Student: How does a binder grip a site that mixes greasy side chains with charged ones?

Tutor: It must cover the hydrophobic surface without stranding charges away from water or a partner. Here the target is a DUF3783 domain-containing protein from Lachnospiraceae, and the binder is a nanobody. Nothing here has been made or tested; structures and outcomes alike are computed.

Student: I'll number each chain sequentially, without antibody numbering.

Target: MGQTVLCFRLSKEKEQAVEIVCRKLGIRQRKVTGGEYNQKLGYLAGIAGFNKEPGASVKGALSGEMLVFSGIDSDGVDAFLAAYKQTGAAPIGLKAVLTPHNVFWSVEQLYQELMKEHVMFQKGF

Starting nanobody, our first working design: EVQLVESGGGLVQAGESLRLSCAASGSLFIKAIVGWYRQPPGKQREGVAAINPDGKITYAESVKGRFAISKANAKNTVYLQMNSLRPEDTAVYYCKVYKNGVTYWGQGTQVTVSS

Modelled complex:
């Protein structure tokens, strides 16, 4: 299983920082464009068995940035975050790990779930 | 690749109890918010119970007094004891970890409570 980091709506500085870290750690970077937000995360991560969905209509853009880790365990995520911090770039606010369940979600579905999570954190969850 | 694995779901009658387990690999529960979420049929996912890194526990009002979350660090496992179950507790239950700004979800386990 390949290690991949999916990038969504990152600023130029943050995207470059991710590129540096991915190169250093041997992780594949995928820069996901707005025309791809209807696609399943499994397809974007290059997981076998996922087909490209028909159509490429631009939907309402994500209102913010997001980073998704695929094929990377928790120790690998920690190493990525430590290396990212060393670049000096500002933290990326929404981050998640791709799972056997959410590989079937679209980019928009994952983003909406992470935004709901922010509300839940304010309630102590 | 999967960091969290839930178990213990099933079909039970109202008033009965179930205990859900969530096993993690590595040190995922260390310095993390660890919790249980659920998605009832046709509804959005909602928080059920969580433990903060400092040990503070939060419950949804609908489960307070009936559900208990606990963590067994030696087993790298988090539990949700669900007592006095109601049909309204029917949902897919998810384990979730929030650590260093990263969200980790489990696959979910089905809990069905018949009247």

What's your best estimate of how the binder edits Thr58→Ile + Gly101→Leu + Tyr104→Trp affect binding?

Tutor: They weaken it greatly, by this estimate. Thr58 hydrogen-bonds to the backbone of target Gly124, and Tyr104 rests against target Ser74 and Val97. The mutant has no reliable pose; added bulk may crowd the interface.

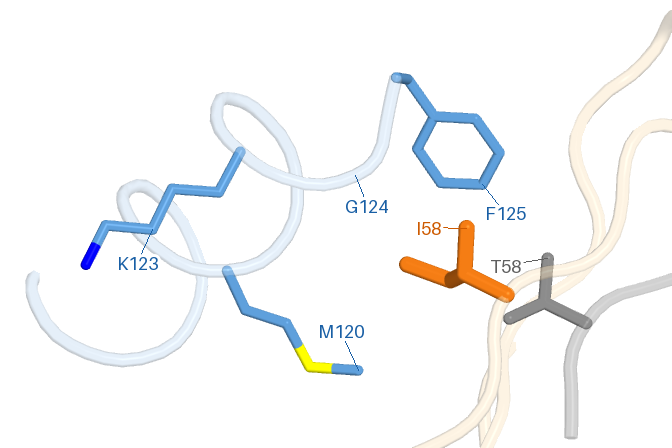
Thr58→Ile near target Gly124 and Phe125, with the old side chain gray, the new one orange and target residues blue. Dashes in these pictures mark polar contacts in a single prediction; the text follows the consensus of the predictions, so the two can differ.

Student: Would Tyr98→Lys + Asn100→Ser outcompete the working design?

Tutor: Plausibly not; they are predicted to be evenly matched, so neither edit stays. In the binder's CDR3 loop, Lys98 gives up tyrosine's packing against target Phe121 and merely grazes target Glu117. Position 100 makes only glancing contacts either way.

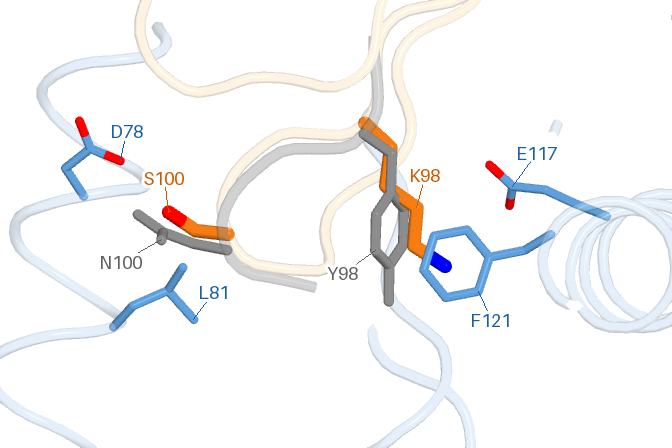
Asn100→Ser + Tyr98→Lys near target Asp78, Leu81, Glu117 and Phe121.

Student: Tell me whether Leu28→Arg + Gly101→Ala + Val102→Glu affects binding.

Tutor: It seems to: predicted binding weakens sharply, and no trustworthy pose emerges. Binder Val102 nestles among target Phe69, Val77, Lys95 and Ala96. Burying glutamate in that largely hydrophobic patch is probably costly, though the other edits could contribute.

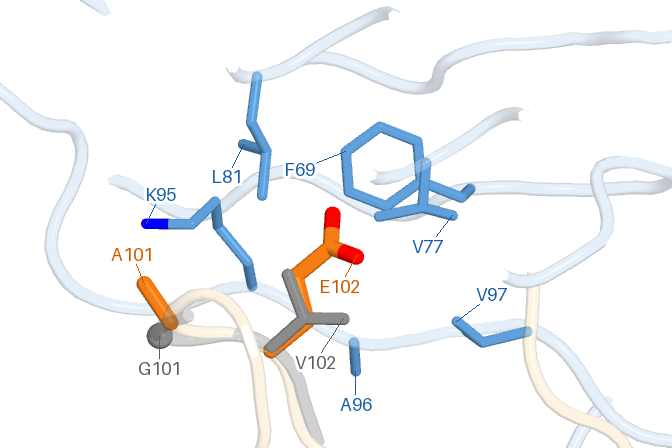
Val102→Glu + Gly101→Ala, overlaid on the earlier pose near target Phe69, Val77 and Lys95.

Student: Does Val102→Ile + Thr103→Asn bind less well than the working design?

Tutor: No, it is predicted to bind better and becomes the working design. Ile102 retains target Phe69 and Lys95. Asn103 loses threonine's backbone pairing with target Lys95 and Val97 but still hydrogen-bonds to target Glu117.

The gain may lie elsewhere: binder Lys99 now forms a salt bridge with target Asp78, Ser27 hydrogen-bonds to target Asp75, and Asn100 meets target Leu81. Binder Thr58 loses its hydrogen bond, which therefore looks dispensable.

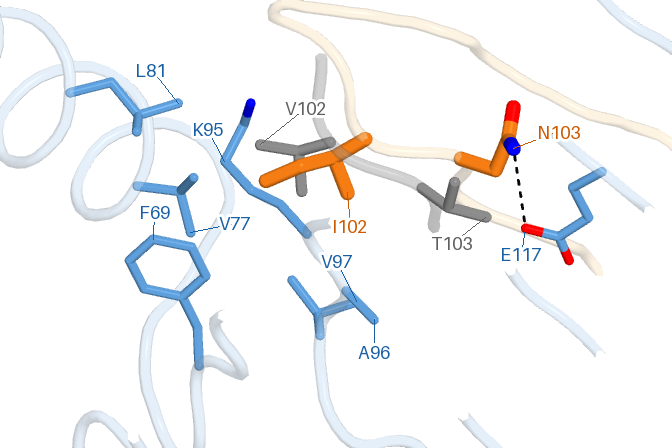
Val102→Ile + Thr103→Asn near target Phe69, Lys95 and Glu117.

Student: True or false: Tyr98→Leu + Lys99→Arg + Asn100→Ile would boost affinity.

Tutor: False; predicted affinity plunges, and the pose becomes uncertain. Binder Lys99 and Asn100 both engage target Asp78. Arginine keeps the charge, but isoleucine cannot replace asparagine's side-chain hydrogen bond, which may be part of the trouble.

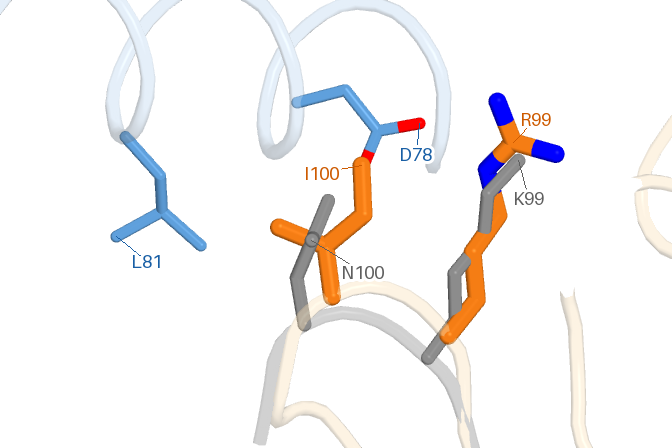
Asn100→Ile + Lys99→Arg, overlaid on the earlier pose beside target Asp78 and Leu81.

Student: Do you estimate that Phe29→Leu + Ile33→Arg + Tyr98→Ile strengthens, weakens or preserves binding?

Tutor: Strengthens, by this estimate, so all three carry forward. In CDR1, Ile33 simply packs against target Phe121. Arg33 also hydrogen-bonds to that residue's backbone and reaches target Gly124 and Phe125. Its long stem and polar tip plausibly suit aromatic rings beside exposed carbonyls, though no mutant isolates it. Ile98 still covers target Phe121, and position 29 makes no lasting contact.

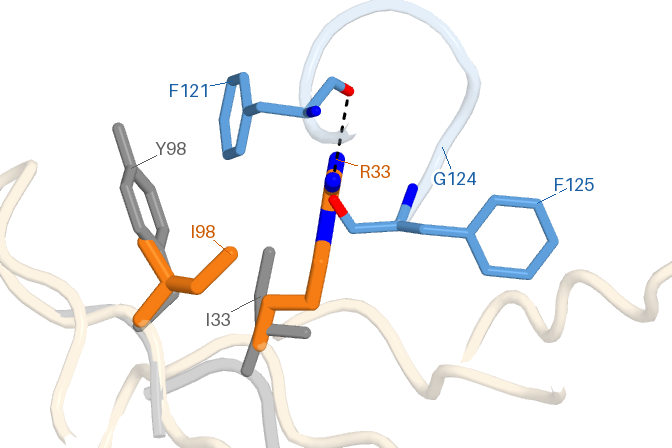
Ile33→Arg + Tyr98→Ile beside target Phe121, Gly124 and Phe125.

Student: Would Asn100→Asp + Ile102→Tyr + Tyr104→Leu outcompete the working design?

Tutor: No, it is predicted to lose badly. Asp100 drops the hydrogen bond to target Asp78, perhaps because like charges repel. Tyr102 loses target Phe69, Lys95 and Ala96, suggesting the ring fits poorly. Leu104 lets go of target Ser74 and Val97.

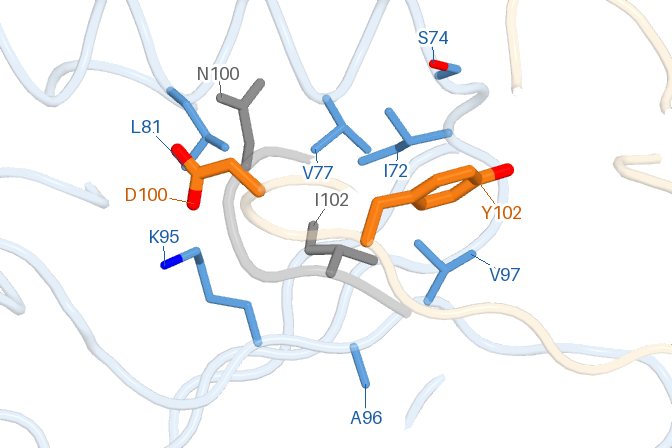
Ile102→Tyr + Asn100→Asp near target Val77, Leu81, Lys95 and Val97.

Student: Tell me whether Ile102→Pro + Asn103→Asp + Tyr104→Val affects binding.

Tutor: It seems to: modelled binding falls steeply, with no dependable pose. Aspartate would put a negative charge where binder Asn103 hydrogen-bonds to target Glu117, and proline may distort the loop where Ile102 fills the hydrophobic patch.

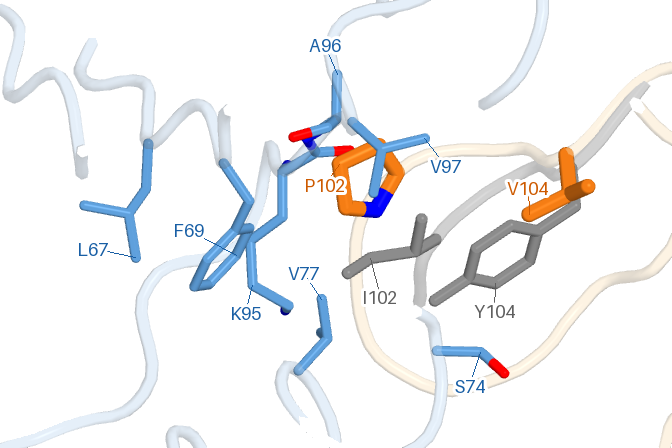
Ile102→Pro + Tyr104→Val, overlaid on the earlier pose near target Phe69, Ser74 and Val97.

Student: Does Asp54→Asn + Asn100→Ser + Tyr104→Arg bind less well than the working design?

Tutor: No, the prediction is better binding, and this becomes the working design. Ser100 trades contacts with target Asp78 and Leu81 for a backbone hydrogen bond to target Lys95, while binder Arg33 gains one to target Gly124. Arg104 only skims the surface tyrosine covered, and position 54 has no persistent contact. Serine came with no gain earlier, so we can't credit it alone.

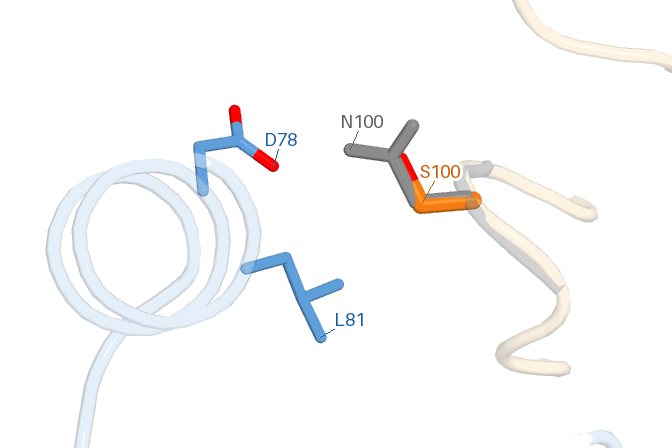
Asn100→Ser near target Asp78 and Leu81.

Student: True or false: Lys99→Arg + Ser100→Ala + Ile102→Met would boost affinity.

Tutor: False; expected affinity drops sharply. Arg99 keeps the salt bridge to target Asp78, and Met102 touches the same residues as isoleucine. Ala100 loses the hydrogen bond to target Lys95, but the contacts hardly explain so large a fall.

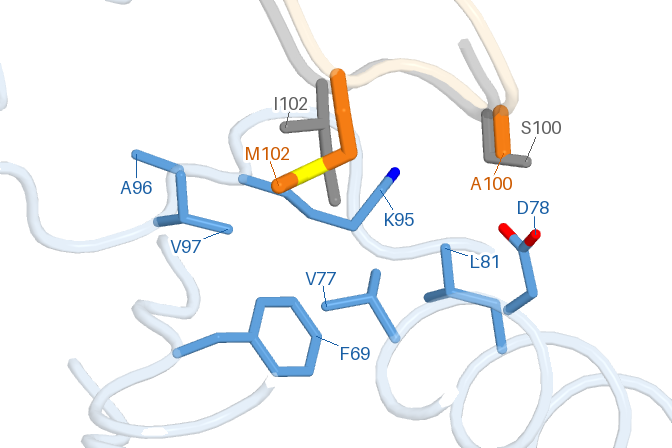
Ile102→Met + Ser100→Ala near target Phe69, Leu81 and Lys95.

Student: What's your best estimate for Tyr59→Arg + Ile102→Pro?

Tutor: Much weaker binding, by this estimate. Pro102 still occupies the hydrophobic patch, and position 59 just brushes target Phe125 either way. Yet binder Arg33 loses target Phe121, and Thr58 loses target Gly124. A stiffened loop might disturb those distant contacts.

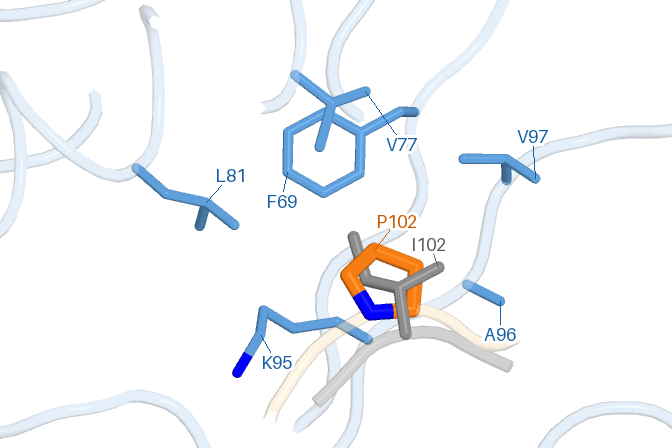
Ile102→Pro among target Phe69, Val77, Ala96 and Val97.

Student: Would Arg33→Tyr + Ser100→Trp + Asn103→Thr outcompete the working design?

Tutor: No, it is predicted to lose heavily. The binder shifts, with Trp100 spreading over the hydrophobic patch and Ile102 leaving target Phe69 and Lys95. Thr103 no longer holds target Glu117, and Tyr33 keeps the hydrogen bond to target Gly124 but not Phe121. Tryptophan's new contacts apparently cannot repay these losses.

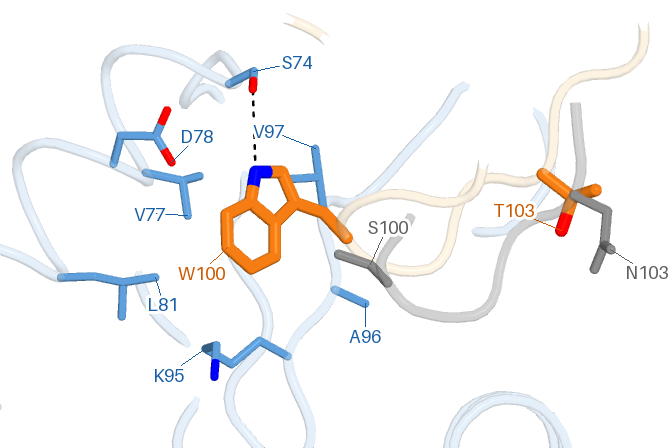
Ser100→Trp + Asn103→Thr near target Val77, Leu81 and Val97, with the old binder overlaid on the new pose.

Student: Tell me whether Thr58→Val + Lys96→Arg + Arg104→Lys affects binding.

Tutor: It seems to: computed binding weakens greatly, leaving no credible pose. Binder Thr58 lies against target Gly124 and Phe125, while the other two positions touch only lightly. These contacts don't explain why such conservative edits cost so much.

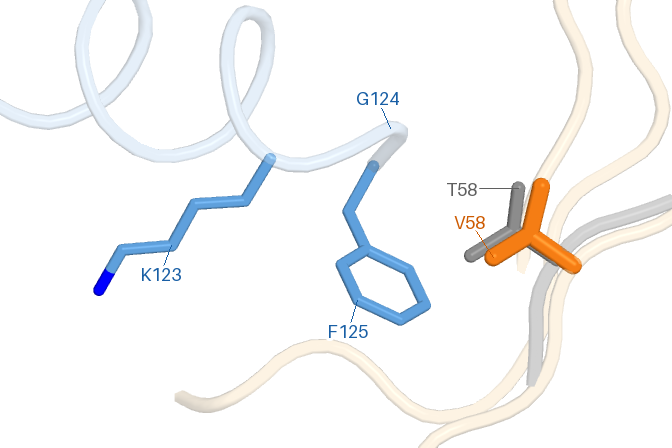
Thr58→Val, overlaid on the earlier pose beside target Gly124 and Phe125.

Student: Does Arg33→Tyr + Arg104→Met bind less well than the working design?

Tutor: Yes, far less well in the prediction. Tyr33 packs against target Phe121 but lacks arginine's backbone hydrogen bonds. Met104 settles onto target Val97, while binder Ser100 and Asn103 lose their bonds to target Lys95 and Glu117. The new packing seems a poor exchange for those polar links.

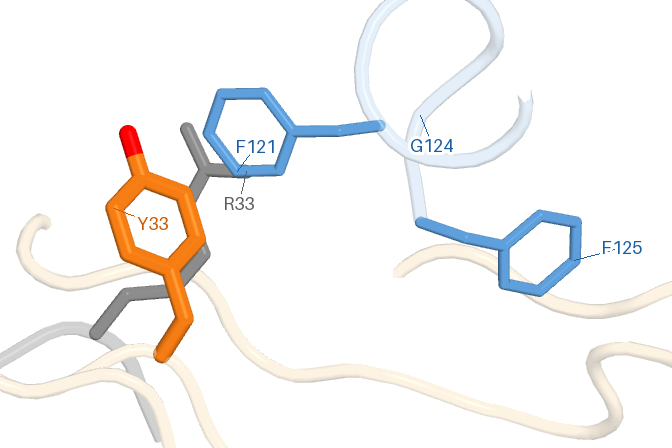
Arg33→Tyr beside target Phe121, Gly124 and Phe125.

Student: True or false: Ser100→Trp + Ile102→Val + Asn103→Thr would boost affinity.

Tutor: False; predicted affinity falls a long way, without a convincing pose. Valine and threonine both work in the starting nanobody, so suspicion falls on tryptophan, which may be too bulky where binder Ser100 bonds to target Lys95.

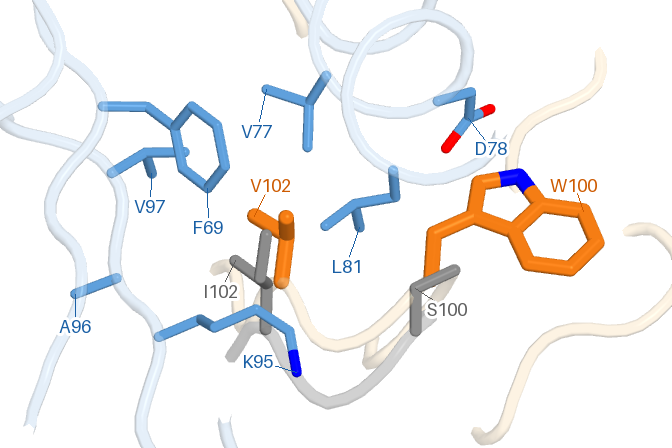
Ile102→Val + Ser100→Trp, overlaid on the earlier pose near target Phe69, Leu81 and Lys95.

Student: Do you estimate that Ser100→Arg + Asn103→Met strengthens, weakens or preserves binding?

Tutor: Weakens it markedly, by this estimate. Arg100 gains a salt bridge to target Asp78 but gives up the bond to target Lys95. Met103 touches target Glu117 without hydrogen-bonding, possibly shielding that charge from water without offering a partner.

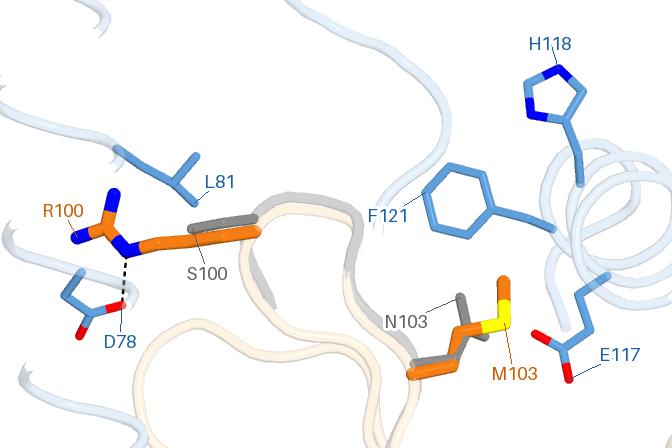
Ser100→Arg + Asn103→Met near target Asp78, Leu81 and Glu117.

Student: Would Leu28→Met + Ala50→Leu + Arg104→Tyr outcompete the working design?

Tutor: No, it is expected to lose by a wide margin. Tyr104 regains target Ser74 and Val97, and position 28 remains peripheral. Leu50, in CDR2, touches target Phe125 as alanine does, but binder Arg33 loses both backbone hydrogen bonds. The larger leucine may push that end of the target away.

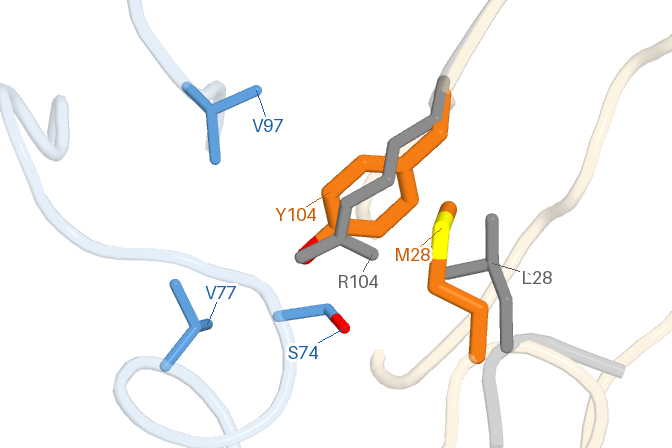
Arg104→Tyr + Leu28→Met near target Ser74, Val77 and Val97.

Student: Which design comes out best overall?

Tutor: The working design, carrying Phe29→Leu + Ile33→Arg + Asp54→Asn + Tyr98→Ile + Asn100→Ser + Val102→Ile + Thr103→Asn + Tyr104→Arg. It has a confidently modelled interface and is predicted to bind far better than the start.

Its sequence: EVQLVESGGGLVQAGESLRLSCAASGSLLIKARVGWYRQPPGKQREGVAAINPNGKITYAESVKGRFAISKANAKNTVYLQMNSLRPEDTAVYYCKVIKSGINRWGQGTQVTVSS

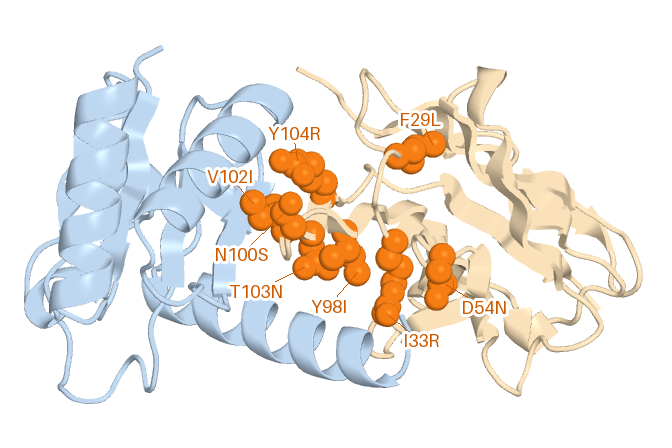
The final complex, target pale blue and binder pale orange, with side chains that differ from the start as orange spheres.

Student: So what does this target want from a binder?

Tutor: The predictions favor two gripping regions. In one, binder Ile102 supplies a branched hydrophobic side chain for target Phe69, Lys95, Ala96 and Val97. Around it, Lys99 pairs with target Asp78, small Ser100 bonds to target Lys95, and Asn103 and Trp105 donate hydrogen bonds to target Glu117.

In the other, binder Arg33 bonds to the backbone of target Phe121 and Gly124. Binder Ile98 covers target Phe121, while Tyr37, Thr58 and small Ala50 surround target Phe125.

The predictions disfavor acids facing target Asp78 or Glu117; charge, rings or proline at binder position 102; and extra bulk at 50, 100 or 101. Because every mutant combines edits, each of these preferences remains an inference.